The surface this binder covered, on a STAS/SEC14 domain-containing protein from Chloroflexi bacterium RBG_13_60_9, was a mostly helical patch of aromatic and aliphatic side chains, with a few charged groups and adjoining loops.

Target sequence: MDQRELMITMEEKPNYLYVYTSGIRTRDTVKEITMKVFTAALEKHLSKVLIDIRDLNGLFGFLDIYFFVTEVLKDLHGKGVDQVAVIDIRRSPRPSWFLEPVAQHRGFNFRVFAEDESARKWLSG

Starting minibinder, 67 residues: MITAEEFIEEYKEEFKEIFKKKPKKTAEFKEDILKFLSEKVGFSEEDIEIVKEKLNDLAEEVKKELQ

This is the structural model for those sequences.
């Protein structure tokens, strides 16, 4: 089994942190990405994040997303990041798109988009 | 589009594991799944009721297994 190393690239934009990620999606790598992204956004005084996960691969199912929101994001609530746009491959029903309702149900302003432009429009509006 | 029965069959083991690991959150999780199916997948109200019933059946199955 080929296993790719996690890569995280970040670029500060005027009003949001742009993030690109690639590699294998696991509970540990998703937690690592989240902590690094939130830390960077807070350090730069940015409340908005755009993260592109289209090149994250591997199984990350409904249970993984549920634990991510209820156990990882819970400790980050109200810490300064208040809007997160996630860009992912559109494939229905794909568990990654479950992130939006689970997060929103718990007060996290996350949305999932198939394209950069729609995500950027949502972040600016 | 995947049917309500196909959706449940494909993911039932994951749902049962959630119900087993977070029994006090089962109602909340069911609501999250139904919202996802309505808003992101586009299930009809009829299909949503089918999934709701099947999720309830799975939750009861897990409850019996934990006894």
């Amino acid at each position: 089994m080929d296993q790719r190393e996690l890569m995280i690239t970040m670029e500060e934009k005027p009003n949001y942190l742009y993030v690109y990620t690639s590699g294998i999606r696991t509970r540990d790598t998703v937690k690592e990405i989240t902590m690094k992204v939130f830390t960077a956004a807070l350090e730069k005084h940015l409340s908005k994040v755009l993260i592109d996960i289209r090149d994250l691969n591997g199984l990350f199912g409904f249970l993984d997303i549920y634990f991510f929101v209820t156990e990882v994001l819970k400790d980050l609530h109200g810490k300064g990041v208040d809007q997160v746009a996630v860009i992912d491959i559109r494939r229905s029903p794909r568990p990654s798109w479950f992130l939006e309702p689970v997060a929103q149900h718990r007060g996290f302003n996350f949305r999932v988009f198939a394209e950069d432009e729609s995500a950027r429009k949502w972040l600016s509006g | 589009m995947i049917t309500a029965e196909e959706f449940i069959e494909e993911y039932k083991e994951e749902f049962k594991e959630i119900f087993k690991k977070k029994p006090k959150k089962t109602a909340e999780f069911k609501e999250d799944i139904l919202k996802f199916l309505s808003e992101k997948v586009g299930f009809s109200e009829e299909d949503i009721e089918i999934v709701k019933e099947k999720l309830n059946d799975l939750a009861e199955e897990v409850k019996k297994e934990l006894q």

The binder's first helix lay against target F62 and L63, while its second reached target Y66 and the stretch from P93 to R106. All structures and mutation effects here were inferred from computational predictions, not measured. Each candidate was made from, and compared with, the best design so far, called the template.

## Candidate 1: E28M

E28, in the binder's second helix, formed a salt bridge with target R106. The E28M variant was predicted to bind about as well as the template, which stayed. Methionine still rested against R106, suggesting that the charge pair was dispensable.

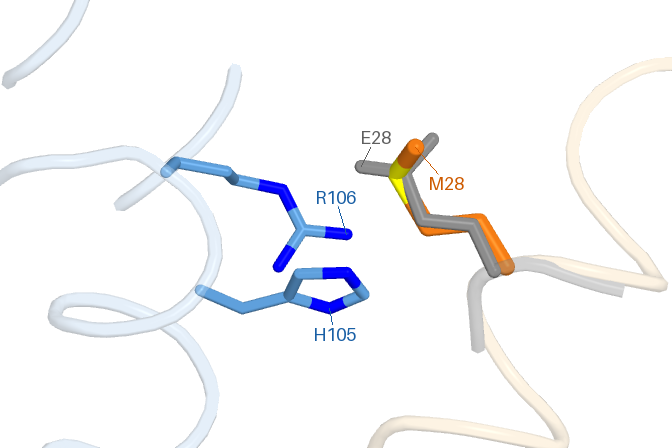
E28M beside target H105 and R106, with the old side chain gray, the new one orange and target residues blue. These views use one predicted model apiece and draw its polar contacts as dashes; the description keeps to bonds found in a majority of the models.

## Candidate 2: F29Y, K35T

In the same helix, F29 touched target Y66 and F98, and K35 touched target P101. The variant behaved as an improved binder in the model and became the template. Y29 kept only Y66, T35 added target H105, and binder D32 gained a hydrogen bond to Y66. These new polar contacts may have helped, though the two mutations were not separated here.

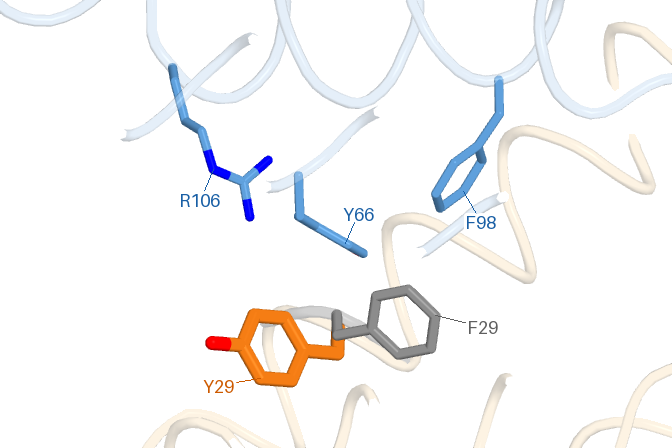
F29Y with target Y66, F98 and R106.

## Candidate 3: Y29S, I33V, T35Y, F36A

Y29 met target Y66, I33 met F98, T35 met P101 and H105, and F36 sat among F62, P93, W97 and F98. With all four mutations installed, the binder was predicted to be far inferior. It could not be placed reliably, plausibly because shrinking three side chains hollowed out its contact face.

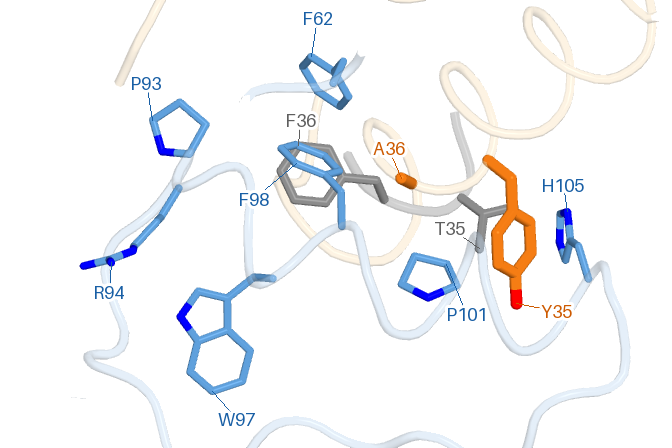
F36A and T35Y among target F62, W97, F98, P101 and H105.

## Candidate 4: I18F, L34I, T35K, V41L

First-helix I18 touched target F62, L63 and Y66. On the second helix, T35 touched P101 and H105, V41 touched P93, and L34 had no regular partner. Together the mutations appeared detrimental to predicted binding. F18 lost F62, K35 and L41 only grazed the target, and binder D32 let go of Y66. The bulkier side chains may have fitted poorly.

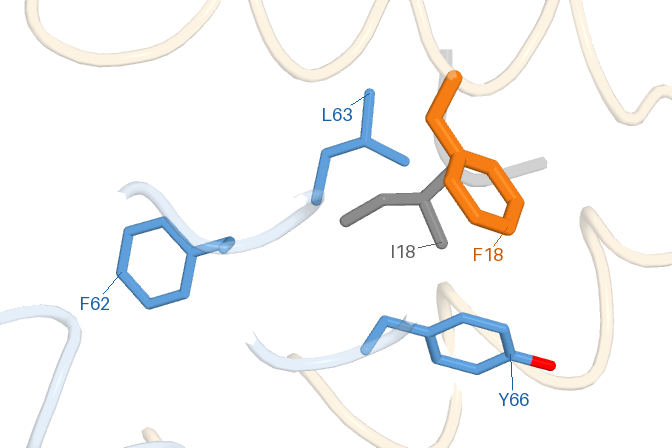
I18F against target F62, L63 and Y66.

## Candidate 5: F36Y

F36 nestled among target F62, P93, W97 and F98. For F36Y, the interface was predicted to bind better, and the mutation was carried forward. Tyrosine kept all three aromatic neighbours, although it and binder V41 lost P93. The ring probably preserved the packing while its hydroxyl offered a polar group to nearby backbone.

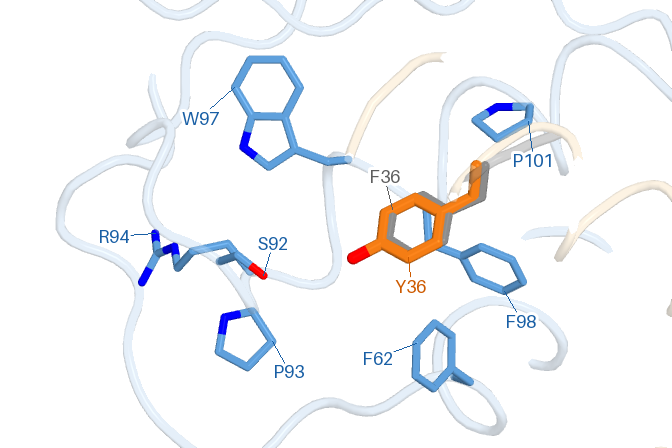
F36Y amid target F62, P93, R94, W97 and F98.

## Candidate 6: I18V, E28L, E31N, L37V

I18 contacted target F62, L63 and Y66, E28 paired with R106, E31 brushed H105, and L37 made no lasting contact. This variant behaved as an improved binder in the prediction and became the template. V18 kept only Y66, L28 leaned on R106, and N31 settled against H105. The salt bridge from position 28 again seemed unnecessary, but no single mutation could claim the gain.

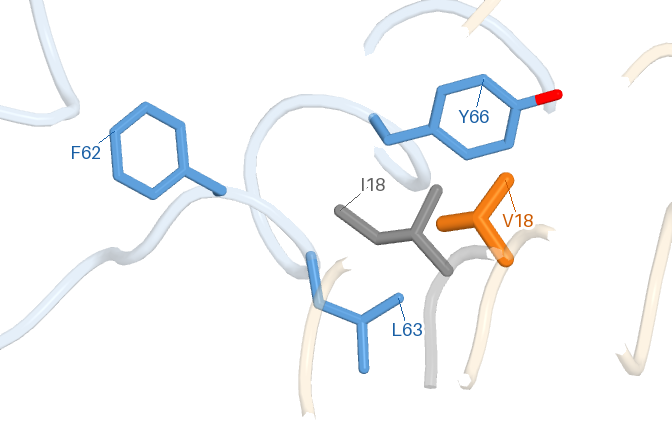
I18V near target F62, L63 and Y66.

## Candidate 7: F7L, D32L

First-helix F7 touched target F62. D32 lay against F98 and V102, hydrogen-bonded to H105 and formed a salt bridge with R106. With both leucines installed, the binder was expected to be far weaker. L7 shifted to target P93, while L32 touched P101, V102 and H105. Leucine cannot make aspartate's polar bonds, a likely source of the damage.

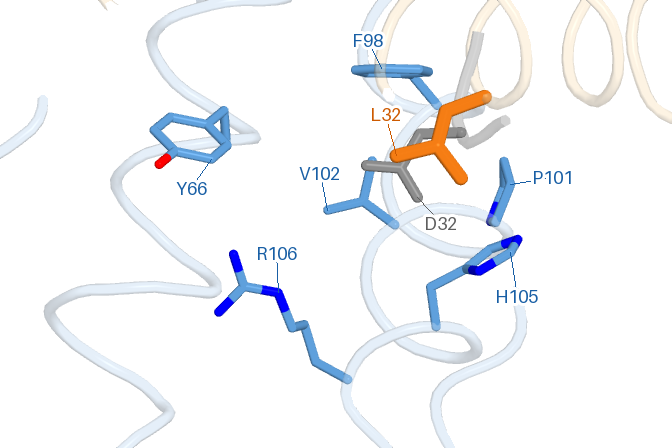
D32L with target Y66, F98, V102, H105 and R106.

## Candidate 8: E14R, T35V

First-helix E14 hydrogen-bonded to the backbone of target F62 and L63, and T35 to target H105. The pair of mutations appeared severely detrimental to modelled binding, and no dependable arrangement emerged. A carboxylate can accept hydrogen bonds from exposed amides at the start of a helix, a role arginine could not fill. Valine also removed threonine's hydroxyl, so either loss may have mattered.

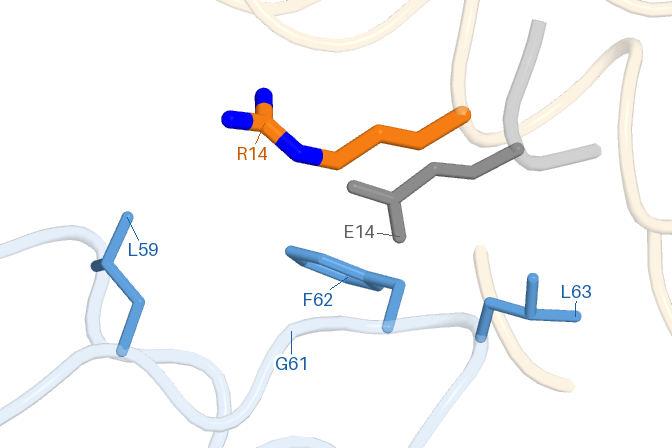
E14R beside target G61, F62 and L63.

## Candidate 9: F7M, K22Y

F7 rested on target F62, and K22, in the loop between the binder's helices, paired with target E71. For this variant, the interface was predicted to bind worse. Both replacements merely skimmed those partners, so looser packing, the lost salt bridge or both could have been responsible.

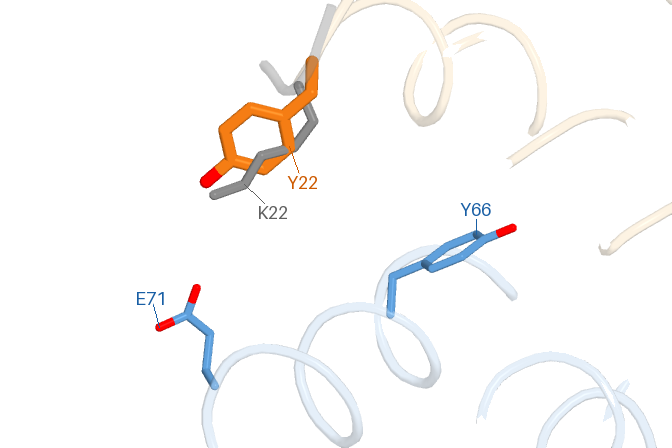
K22Y near target Y66 and E71.

## Candidate 10: Y11W, Y36F

First-helix Y11 touched target F62. Y36, besides its aromatic contacts, by now hydrogen-bonded to the backbone of target R94. The variant behaved as a compromised binder in the model. W11 added target P95, and F36 regained P93 but lacked the hydrogen bond. This fitted the earlier preference for tyrosine at 36, though tryptophan may have contributed.

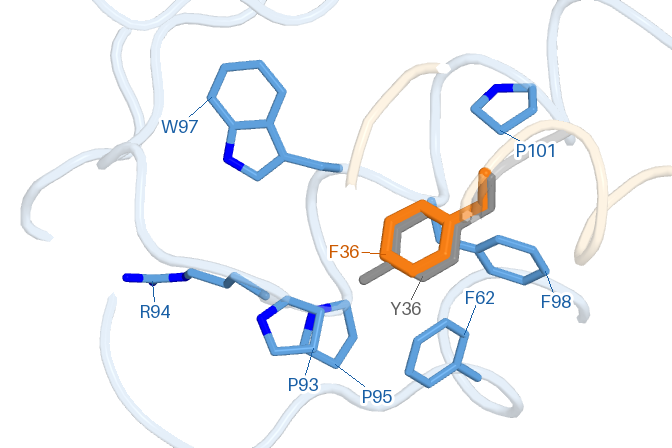
Y36F among target F62, P93, R94, W97 and F98.

## Candidate 11: E17R, D32Q

First-helix E17 lay against target L63, while D32 bonded to H105 and R106. With these mutations installed, the binder was predicted to be much poorer, and its position became uncertain. Glutamine is polar but neutral, hinting that charge mattered at 32, although the charge reversal at 17 could also have hurt.

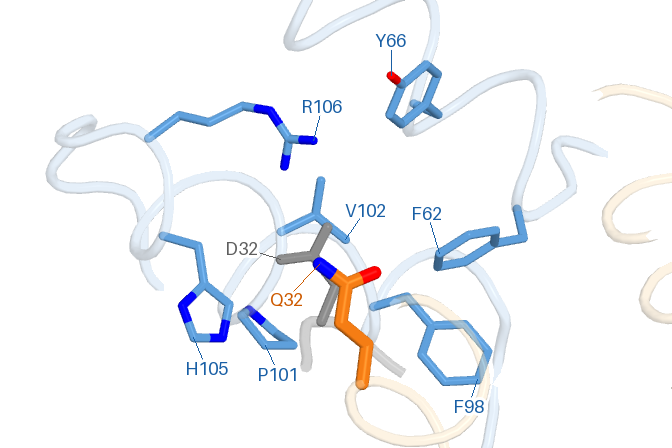
D32Q with target Y66, F98, H105 and R106.

## Candidate 12: F15L, K21I

On the first helix, F15 touched target F62 and K21 had no consistent partner. The mutations appeared beneficial to predicted binding, and both entered the template. L15 kept F62, and I21 reached target L63 and Y66. The wider hydrophobic contact probably outweighed losing the bonds from binder K22 to E71 and binder Y36 to R94.

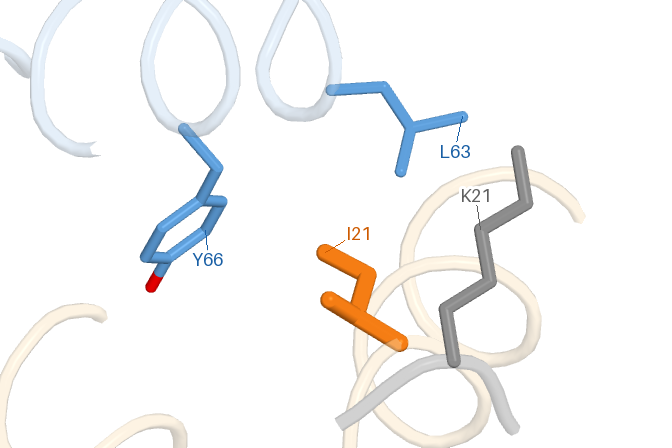
K21I beside target L63 and Y66.

## Candidate 13: K22Y, Y29F

K22 no longer had a stable target contact, and Y29 rested on target Y66. For this variant, computed binding was far worse. Y22 touched Y66 and F29 added F98, but binder V18 and I21 lost Y66, as did D32's hydrogen bond. The new tyrosine may have displaced better partners.

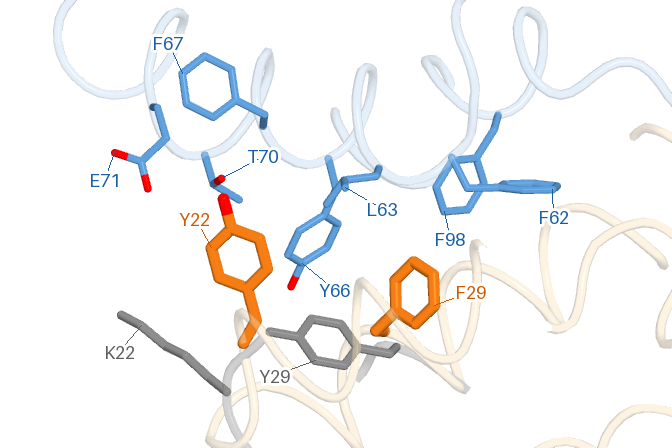
Y29F and K22Y around target L63, Y66, E71 and F98.

## Candidate 14: Y29F

Here Y29, against target Y66, changed alone. The variant behaved as a weaker binder in the prediction. F29 added target F98, yet binder I21 and D32 both lost Y66. The hydroxyl therefore seemed to matter, perhaps by organizing its neighbours, since it showed no hydrogen bond of its own to the target.

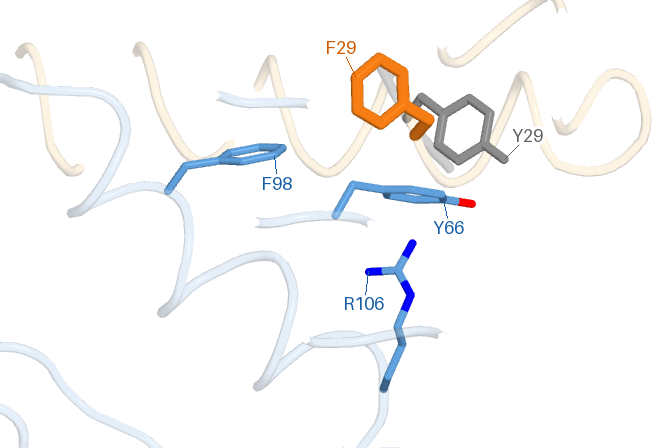
Y29F with target Y66, F98 and R106.

## Candidate 15: E14I, E17F

E14 held the backbone of target F62 and L63, and E17 touched L63. With both hydrophobic replacements installed, the binder was expected to be far inferior, and no clear binding mode was found. Covering backbone amides without supplying a hydrogen bond partner was a plausible cost.

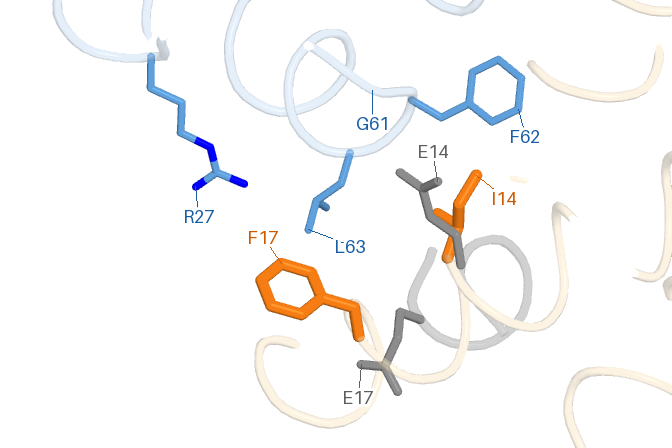
E14I and E17F near target R27, G61, F62 and L63.

## Candidate 16: Y11H, E14D, E17D, I33E

Y11 touched target F62, E14 bonded to the backbone there, E17 touched L63, and I33 touched F98. The combination appeared highly detrimental to predicted binding, leaving no trustworthy placement. Aspartate may have been too short at 14, or glutamate unwelcome beside F98, but the four effects could not be separated.

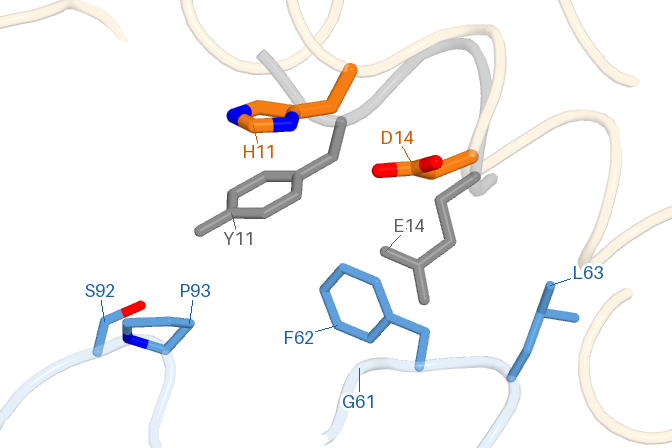
E14D and Y11H, laid onto the template's pose, with target G61, F62, L63, S92 and P93.

## What this target wanted

Candidate 12 was the best overall, predicted to bind far better than the start. It carried F15L, I18V, K21I, E28L, F29Y, E31N, K35T, F36Y and L37V.

Final sequence: MITAEEFIEEYKEELKEVFKIKPKKTALYKNDILTYVSEKVGFSEEDIEIVKEKLNDLAEEVKKELQ

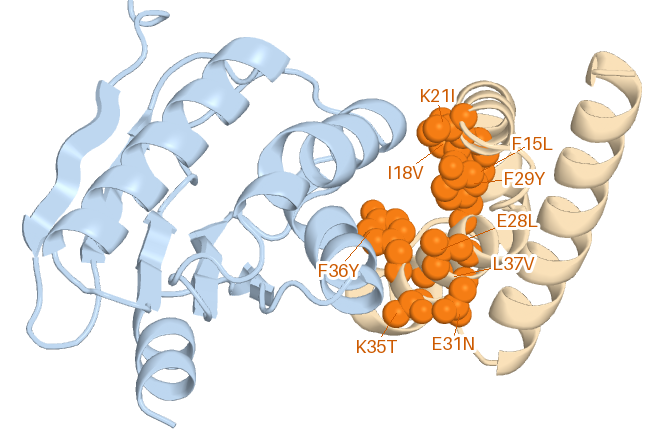
The final complex, with the target pale blue, the binder pale orange and side chains that differ from the start as orange spheres.

The predictions favored a hydrophobic face held by two acidic anchors. Binder F7, Y11 and L15 covered target F62, aliphatic V18 and I21 covered L63 and Y66, and I33 met F98. Tyrosine beat phenylalanine at binder positions 29 and 36, each in a single-mutation comparison. The anchors were E14, on the backbone of target F62 and L63, and D32, linking target Y66, H105 and R106. Small, polar T35 also bonded to H105, and binder K40, never varied, paired with target E100.

The predictions disfavored candidates that replaced either anchor, stripped the second helix of its rings at 29 and 36, or put aromatics at 18 or 22. Those changes always came with other mutations, so they were likely hazards rather than isolated causes.